The target is a pyridoxamine 5'-phosphate oxidase family protein from Alphaproteobacteria.

Its sequence: MTDLSQPDRLDDLVNHIQFRLAAAVSDYSAPWRTPMLATIADGGSTPTLRTVVIRTVDSIAGCVRIYTDRRSDKIGQIADCSAVELGFWDPSASEQLRVAGRAQILTNADAVDTAWAGLRPEARLIYRSATVSGAPLDAATPILPDAGGRDVFTVIEIRWERWDWLWLDQHSHHRARIHWSTDGERRAEWIVP

The starting nanobody, numbered sequentially along the chain: QVQLVESGGGLVQSGDSLRLSCTASGRSLRYFTRGWYRQAPGKRRELVADINPAGKANYADSVKGRFTISRDNTKDTVYLQMNSLKPEDTAVYYCNAGPSFMPGDYWGKGTQVTVSS

Here is the predicted structure of the unmutated complex.
């Protein structure tokens, strides 16, 4: 049990998590670069999930961005239910982060154009396919890409509302929860692991 | 199980250089501050240098300009380059990793550095 009379280490934890999220953007070897994203399907009744790549982190605004294909199932799911969760795991550090929040499909053309322009040419190739991940192999072609794939390229912004952090130490496990308000204020607490 | 293993200690003459290494195993510590402490006989253990995950180093006044700490996160290894060694640098040198948000540090078993006149 954490002694509340001890110096509060929760600010240092928040700084540590923010550092790791920033590292997920800049360091291809960072295990937190490829979290699982959970979305809700079937009118709010079915969880679905897949791996995504963290593309930007804005710790002041409290959000992350990922890129996807507008033809993918997650786009319709987010449009119907914006509640999402990201799950990060680092097996070498035994460190998990869960980030719950709200997803928004960006419609600002300048922001999406900037993201598209910043992709390496190799990363654009998946957006040029006539077929979409998850479609039946024999399905009719749904939407052929235009403009070298830019037409189907989509940015999802996830504004975080809650962090749930778990660290599996050899002597004891540790867990914390951080609630983030829309004003950017936070409430942090140690919880039972 | 987390282990920190130091190497590179030894007996040298005043003015010589040594390079200490400390490798972590059991888990990755690349996102934590790593450091070197030393303890001479009859004295308290004191900080020599540390380096945060972003690579920012901090040094005790007694070693500034002579010692350099660095880290290689791909190998989970931290180094202490010790130049212009003096007899007062004689101590057991301990590797440390102390995540500021958690109680309890990880410590190596130490490596002896002896600097003769």
């Amino acid at each position: 049990m954490t002694d509340l009379s001890q110096p509060d280490r929760l600010d240092d934890l928040v700084n540590h998590i923010q550092f790791r999220l920033a590292a997920a953007v800049s360091d291809y070897s960072a295990p937190w670069r490829t979290p699982m994203l959970a979305t809700i399907a079937d009118g709010g009744s079915t969880p679905t999930l897949r791996t995504v790549v963290i593309r930007t982190v804005d710790s002041i605004a409290g959000c992350v961005r990922i890129y996807t294909d507008r033809r993918s199932d997650k786009i319709g799911q987010i449009a119907d239910c914006s509640a999402v969760e990201l799950g990060f795991w680092d097996p070498s550090a035994s460190e998990q982060l869960r980030v719950a929040g709200r997803a928004q499909i960006l419609t600002n053309a300048d922001a999406v154009d900037t993201a598209w322009a910043g992709l390496r040419p190799e990363a654009r190739l998946i957006y040029r396919s006539a077929t979409v991940s998850g479609a039946p192999l024999d399905a009719a072609t749904p939407i052929l890409p235009d403009a070298g794939g830019r037409d189907v390229f989509t940015v999802i912004e996830i504004r975080w509302e809650r962090w749930d952090w778990l660290w599996l130490d050899q002597h004891s496990h540790h867990r914390a929860r951080i609630h983030w308000s829309t004003d950017g204020e936070r409430r942090a607490e140690w919880i039972v692991p | 199980q987390v282990q920190l293993v130091e190497s590179g200690g030894g007996l040298v003459q005043s003015g010589d250089s040594l390079r200490l290494s400390c490798t972590a195993s059991g888990r990755s510590l690349r996102y934590f501050t790593r450091g070197w402490y030393r303890q001479a006989p009859g004295k308290r253990r004191e900080l020599v240098a540390d380096i945060n995950p972003a690579g920012k180093a901090n040094y005790a006044d007694s070693v500034k300009g002579r010692f350099t700490i660095s880290r290689d996160n791909t190998k989970d290894t931290v180094y202490l380059q010790m130049n212009s060694l003096k007899p007062e640098d004689t101590a057991v040198y301990y590797c440390n990793a102390g995540p500021s948000f958690m109680p309890g540090d990880y410590w190596g078993k130490g490596t002896q550095v002896t600097v003769s006149s």

Every structure and change in binding here comes from a computational model that scores predicted interfaces, and none is measured.

We begin with aspartate in place of the nanobody's Tyr31, and the calculation strongly disfavors it against the starting design, our reference. In CDR1, the tyrosine rests against the target's Phe19 and Arg20. With aspartate, the model finds no reliable binding arrangement, which suggests that the ring matters.

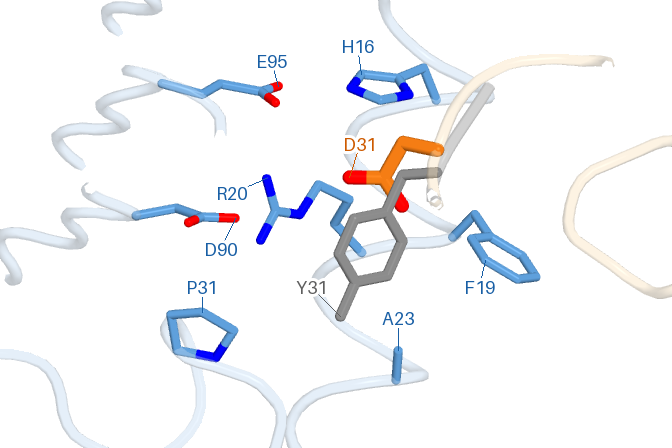
Aspartate (orange) in place of Tyr31 (gray), laid onto the earlier pose, with target residues including Phe19 and Arg20 in blue. Each close-up shows one of several predicted models, with close polar atoms joined by dashes; the text follows the consensus of the predictions, so the two can differ.

Next comes arginine in place of Tyr31. The modelled interaction gets much weaker, and again the nanobody cannot be placed with confidence. Since neither charge replaces the ring, this patch of target helix probably prefers an aromatic partner.

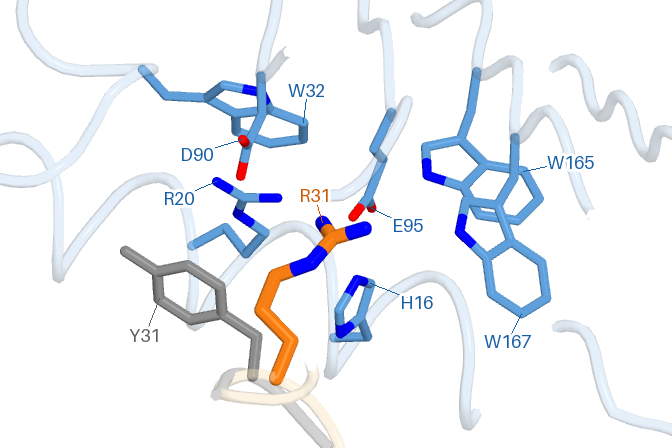
Arginine in place of Tyr31, laid onto the earlier pose near the target's Arg20, Asp90 and Glu95.

One position along, tyrosine in place of Phe32 is far inferior by the score. Phenylalanine touches the target's His16 and Trp167, whereas tyrosine touches Ala93 and Trp167. The nanobody shifts, losing hydrogen bonds to the target's Leu168 and Gln170. Perhaps the original fit cannot accommodate an added hydroxyl.

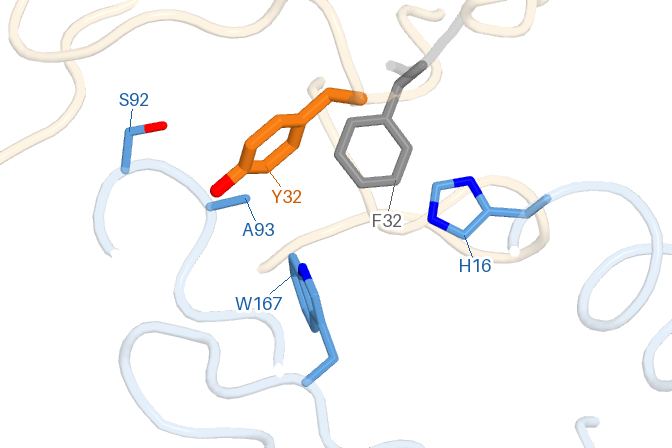
Tyrosine in place of Phe32, with the target's His16, Ala93 and Trp167.

Glutamine in place of Arg27, also in CDR1, underperforms in silico. Arginine lies along the target's Trp167 and hydrogen-bonds to the backbone of Leu168, while glutamine only leans on Ser92. The pose moves, and new contacts elsewhere apparently fail to make up for arginine's reach and charged tip.

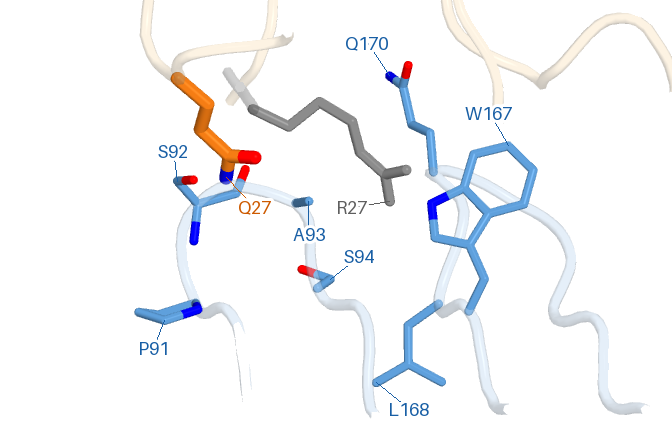
Glutamine in place of Arg27, with the target's Ser92, Trp167 and Leu168.

Over in CDR3, methionine in place of Ser100 makes the modelled interaction much weaker. Serine sits against the target's Asp12, its backbone hydrogen-bonded to Arg9. Methionine keeps Asp12 and adds Leu13, His16 and Trp165, but the nanobody shifts, and its bonds to the target's Leu168 and Gln170 disappear. Extra local packing seems to cost the fit elsewhere.

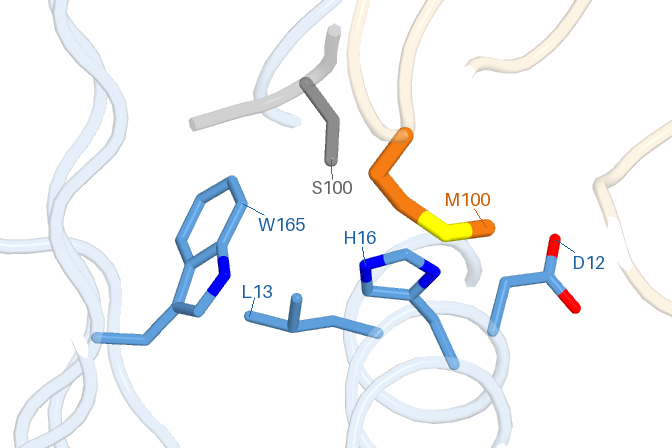
Methionine in place of Ser100, with the old binder laid onto the new pose beside the target's Asp12, Leu13, His16 and Trp165.

Back in CDR1, glycine in place of Phe32 is heavily disfavored by the calculation. The ring that met the target's His16 and Trp167 is gone, and no dependable pose emerges. Lost packing and a floppier loop could both contribute.

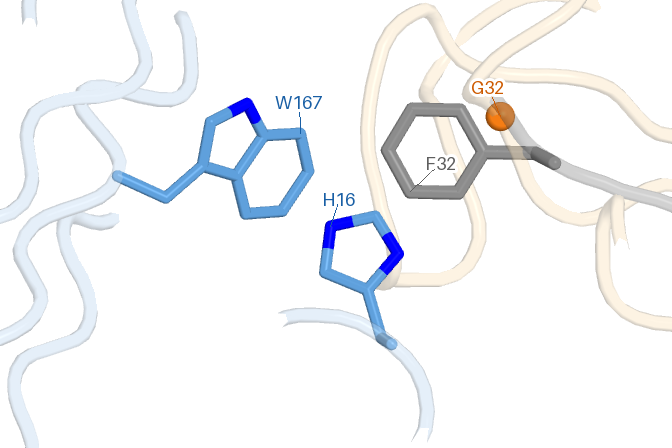
Glycine in place of Phe32, with the target's His16 and Trp167.

What about tryptophan in place of Phe32? It underperforms badly in silico, leaving the nanobody's placement uncertain. With smaller, larger and more polar replacements all disfavored, the space beside the target's His16 and Trp167 looks closely matched to phenylalanine.

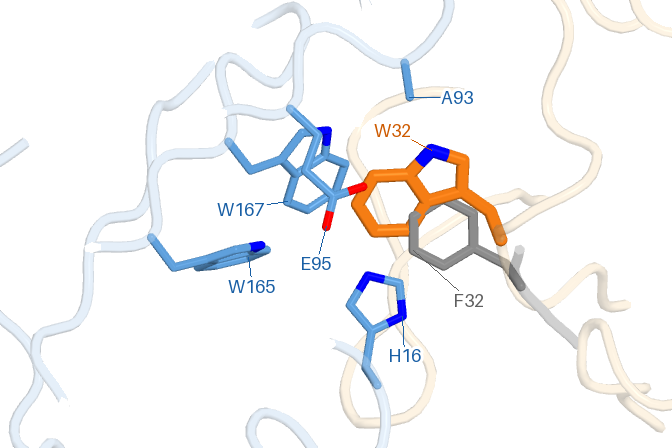
Tryptophan in place of Phe32, with the target's His16, Trp165 and Trp167.

Histidine in place of Ser28 is inferior by the score. The serine's backbone hydrogen-bonds to the backbone of the target's Ser92. Histidine still touches Ser92 but loses that bond, possibly because a bulkier side chain holds the two loops apart.

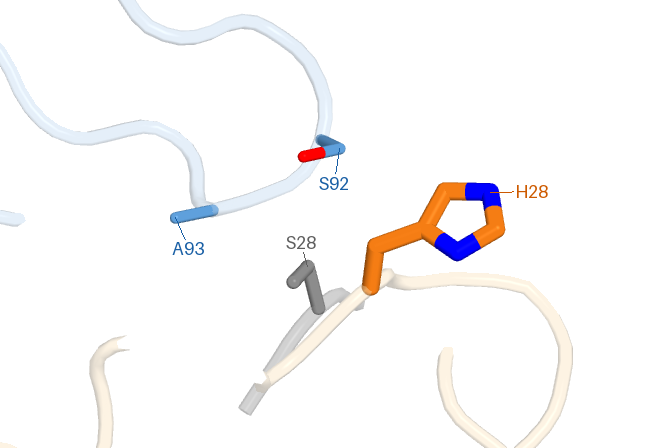
Histidine in place of Ser28, with the target's Ser92 and Ala93.

With tyrosine in place of Phe101, the modelled interaction gets far weaker. This CDR3 ring nestles among the target's Asp12, Leu13, His16 and Trp165, and the variant has no convincing pose. A likely reason is the cost of burying a hydroxyl without a suitable partner.

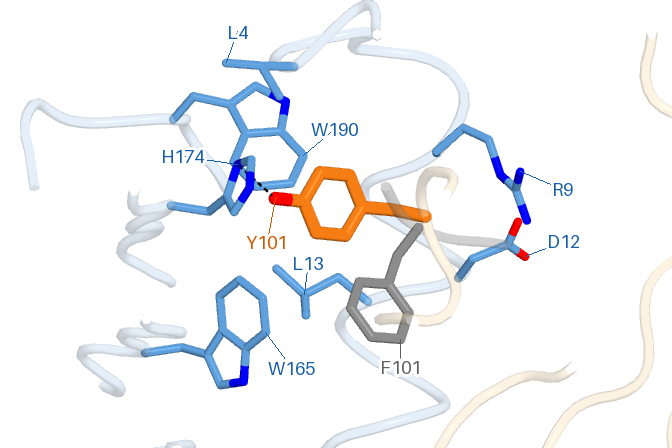
Tyrosine in place of Phe101, with the target's Asp12, Leu13, Trp165 and Trp190.

The next trial puts arginine in place of Ser28, and the calculation strongly disfavors it. Like histidine, arginine touches the target's Ser92 without the backbone bond. The nanobody's Met102 also loses its backbone bond to the target's Arg9. Both swaps at position 28 point toward a small residue.

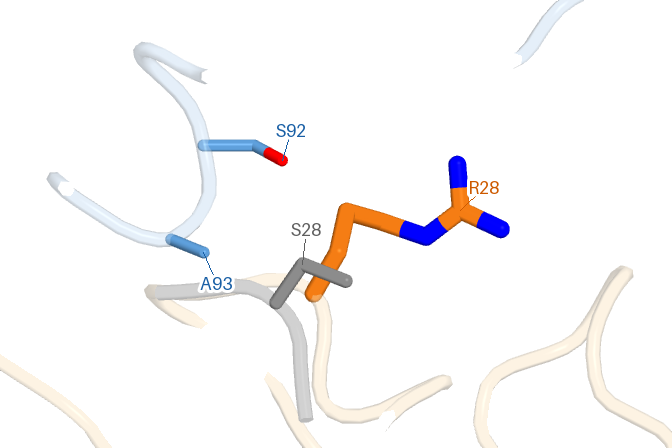
Arginine in place of Ser28, with the target's Ser92 and Ala93.

Histidine in place of Gly104, in CDR3, outperforms the reference in silico. Neither residue makes lasting contact with the target, so the contacts do not explain the gain. We carry His104 forward in the new reference.

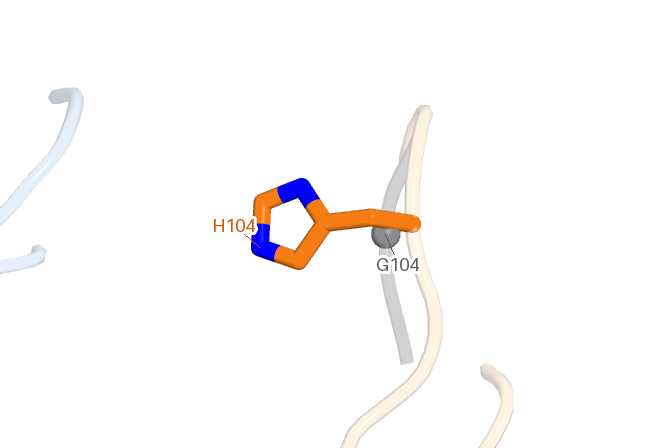
Histidine in place of Gly104, with no target residue close enough to draw.

Phenylalanine in place of Tyr106 comes out about level by the score. Either ring lies against the target's Trp167, but phenylalanine cannot make the hydrogen bond to Asp169. That bond seems to add little, perhaps because water can substitute. The reference keeps its tyrosine.

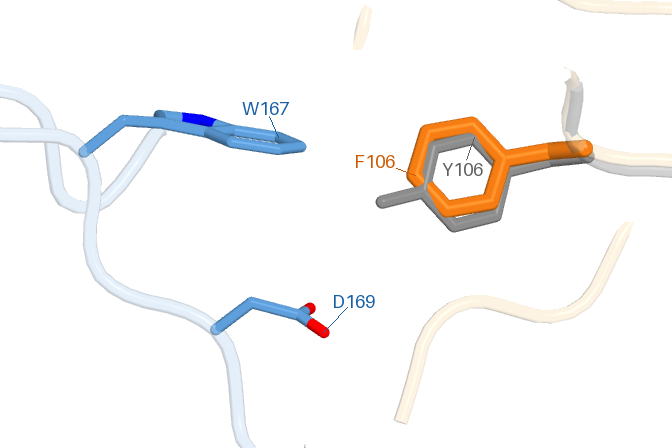
Phenylalanine in place of Tyr106, with the target's Trp167 and Asp169.

Now take leucine in place of Pro99: the modelled interaction gets stronger. Proline has no consistent partner, whereas leucine reaches the target's Trp167, whose broad ring plausibly suits a nonpolar side chain. The nanobody's Arg27 and Phe101 also gain packing against the target's Ala93 and Arg9, respectively. Leu99 joins His104 in the reference.

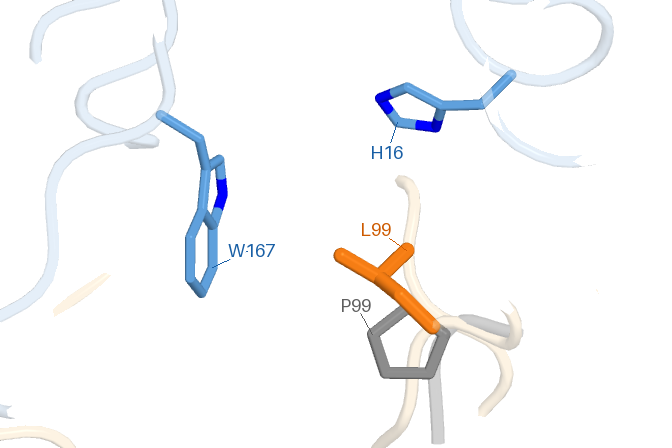
Leucine in place of Pro99, with the target's His16 and Trp167.

Serine in place of Phe101 is far inferior by the score. In this reference, phenylalanine contacts the target's Arg9, Asp12, Leu13, His16, Trp165 and Trp190. Serine retains only Asp12 and Leu13, and the nanobody's Leu99 slips from the target's Trp167 to His16. Serine presumably leaves the pocket underfilled.

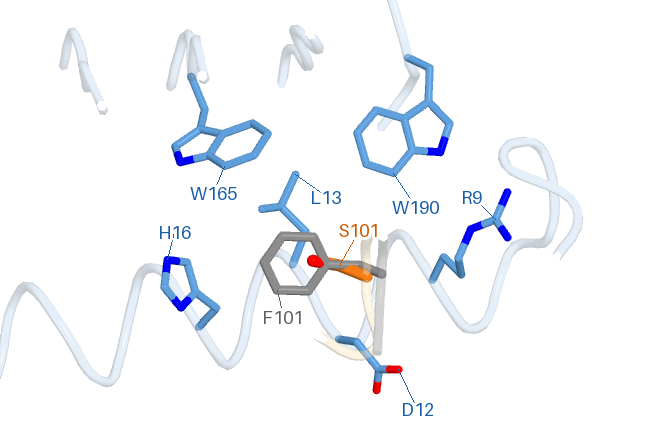
Serine in place of Phe101, with the target's Arg9, Asp12, Leu13, His16, Trp165 and Trp190.

Arginine in place of Met102 underperforms by a wide margin in silico. Methionine lies across the target's Trp167, His174 and Trp190. Arginine keeps Trp167 and gains a salt bridge to Asp169, but leaves the other rings. The charge pair appears to be a poor trade for that packing.

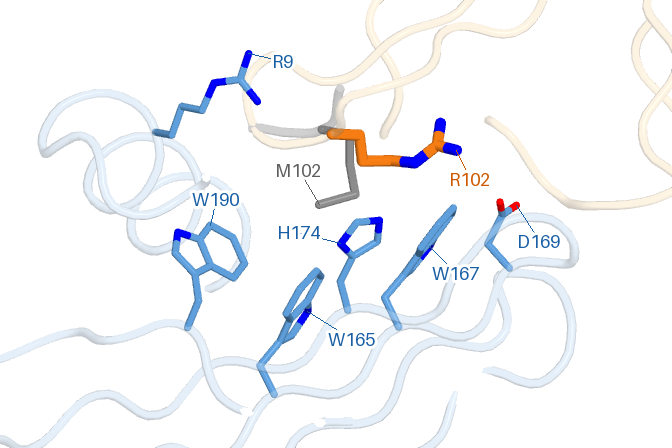
Arginine in place of Met102, with the target's Trp167, Asp169, His174 and Trp190.

Phenylalanine in place of Arg27 is strongly disfavored by the calculation. Here arginine hydrogen-bonds to the target's backbone at Ala93 and Leu168 and forms a salt bridge with Asp169. Phenylalanine preserves the packing against Ala93 and Trp167 and adds Gln170, but makes none of those polar links. As with glutamine, the missing ingredient is probably arginine's charged, hydrogen-bonding tip.

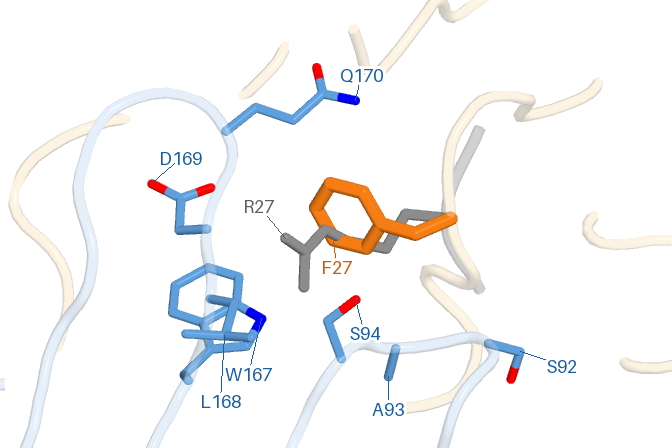
Phenylalanine in place of Arg27, with the target's Ala93, Trp167, Leu168 and Asp169.

The best design overall therefore carries leucine in place of Pro99 and histidine in place of Gly104. It is far superior to the starting nanobody by the score, and its interface is predicted with confidence.

Its sequence: QVQLVESGGGLVQSGDSLRLSCTASGRSLRYFTRGWYRQAPGKRRELVADINPAGKANYADSVKGRFTISRDNTKDTVYLQMNSLKPEDTAVYYCNAGLSFMPHDYWGKGTQVTVSS

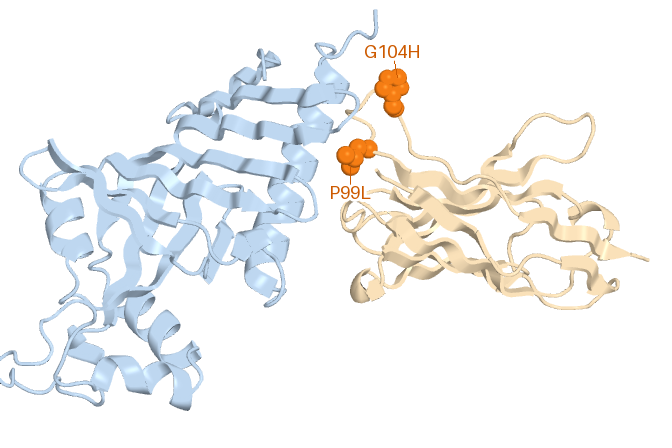
The whole final complex, with the target pale blue, the nanobody pale orange, and its changed side chains, Leu99 and His104, as orange spheres.

So what does this target want from a binder? In CDR3, the predictions favor nonpolar side chains: Phe101 between the target's helix around Leu13 and its Trp165 and Trp190, Met102 across the target's Trp167, His174 and Trp190, and Leu99 against that same Trp167. They also favor histidine over glycine at nanobody position 104, for no evident contact reason, and accept tyrosine or phenylalanine at 106.

In CDR1, they favor Arg27 for its polar links around the target's Leu168 and Asp169, a small Ser28 pairing backbones with the target's Ser92, and an aromatic Tyr31 on the target's Phe19 and Arg20. The nanobody's Phe32 is preferred to every replacement tried, although it is not among the final design's steady contacts.

What the predictions discourage is trading the nanobody's packing for charge at 31 or 102, adding bulk at 28 or 100, removing the arginine at 27, and altering the phenylalanines at 32 and 101, even by a single hydroxyl.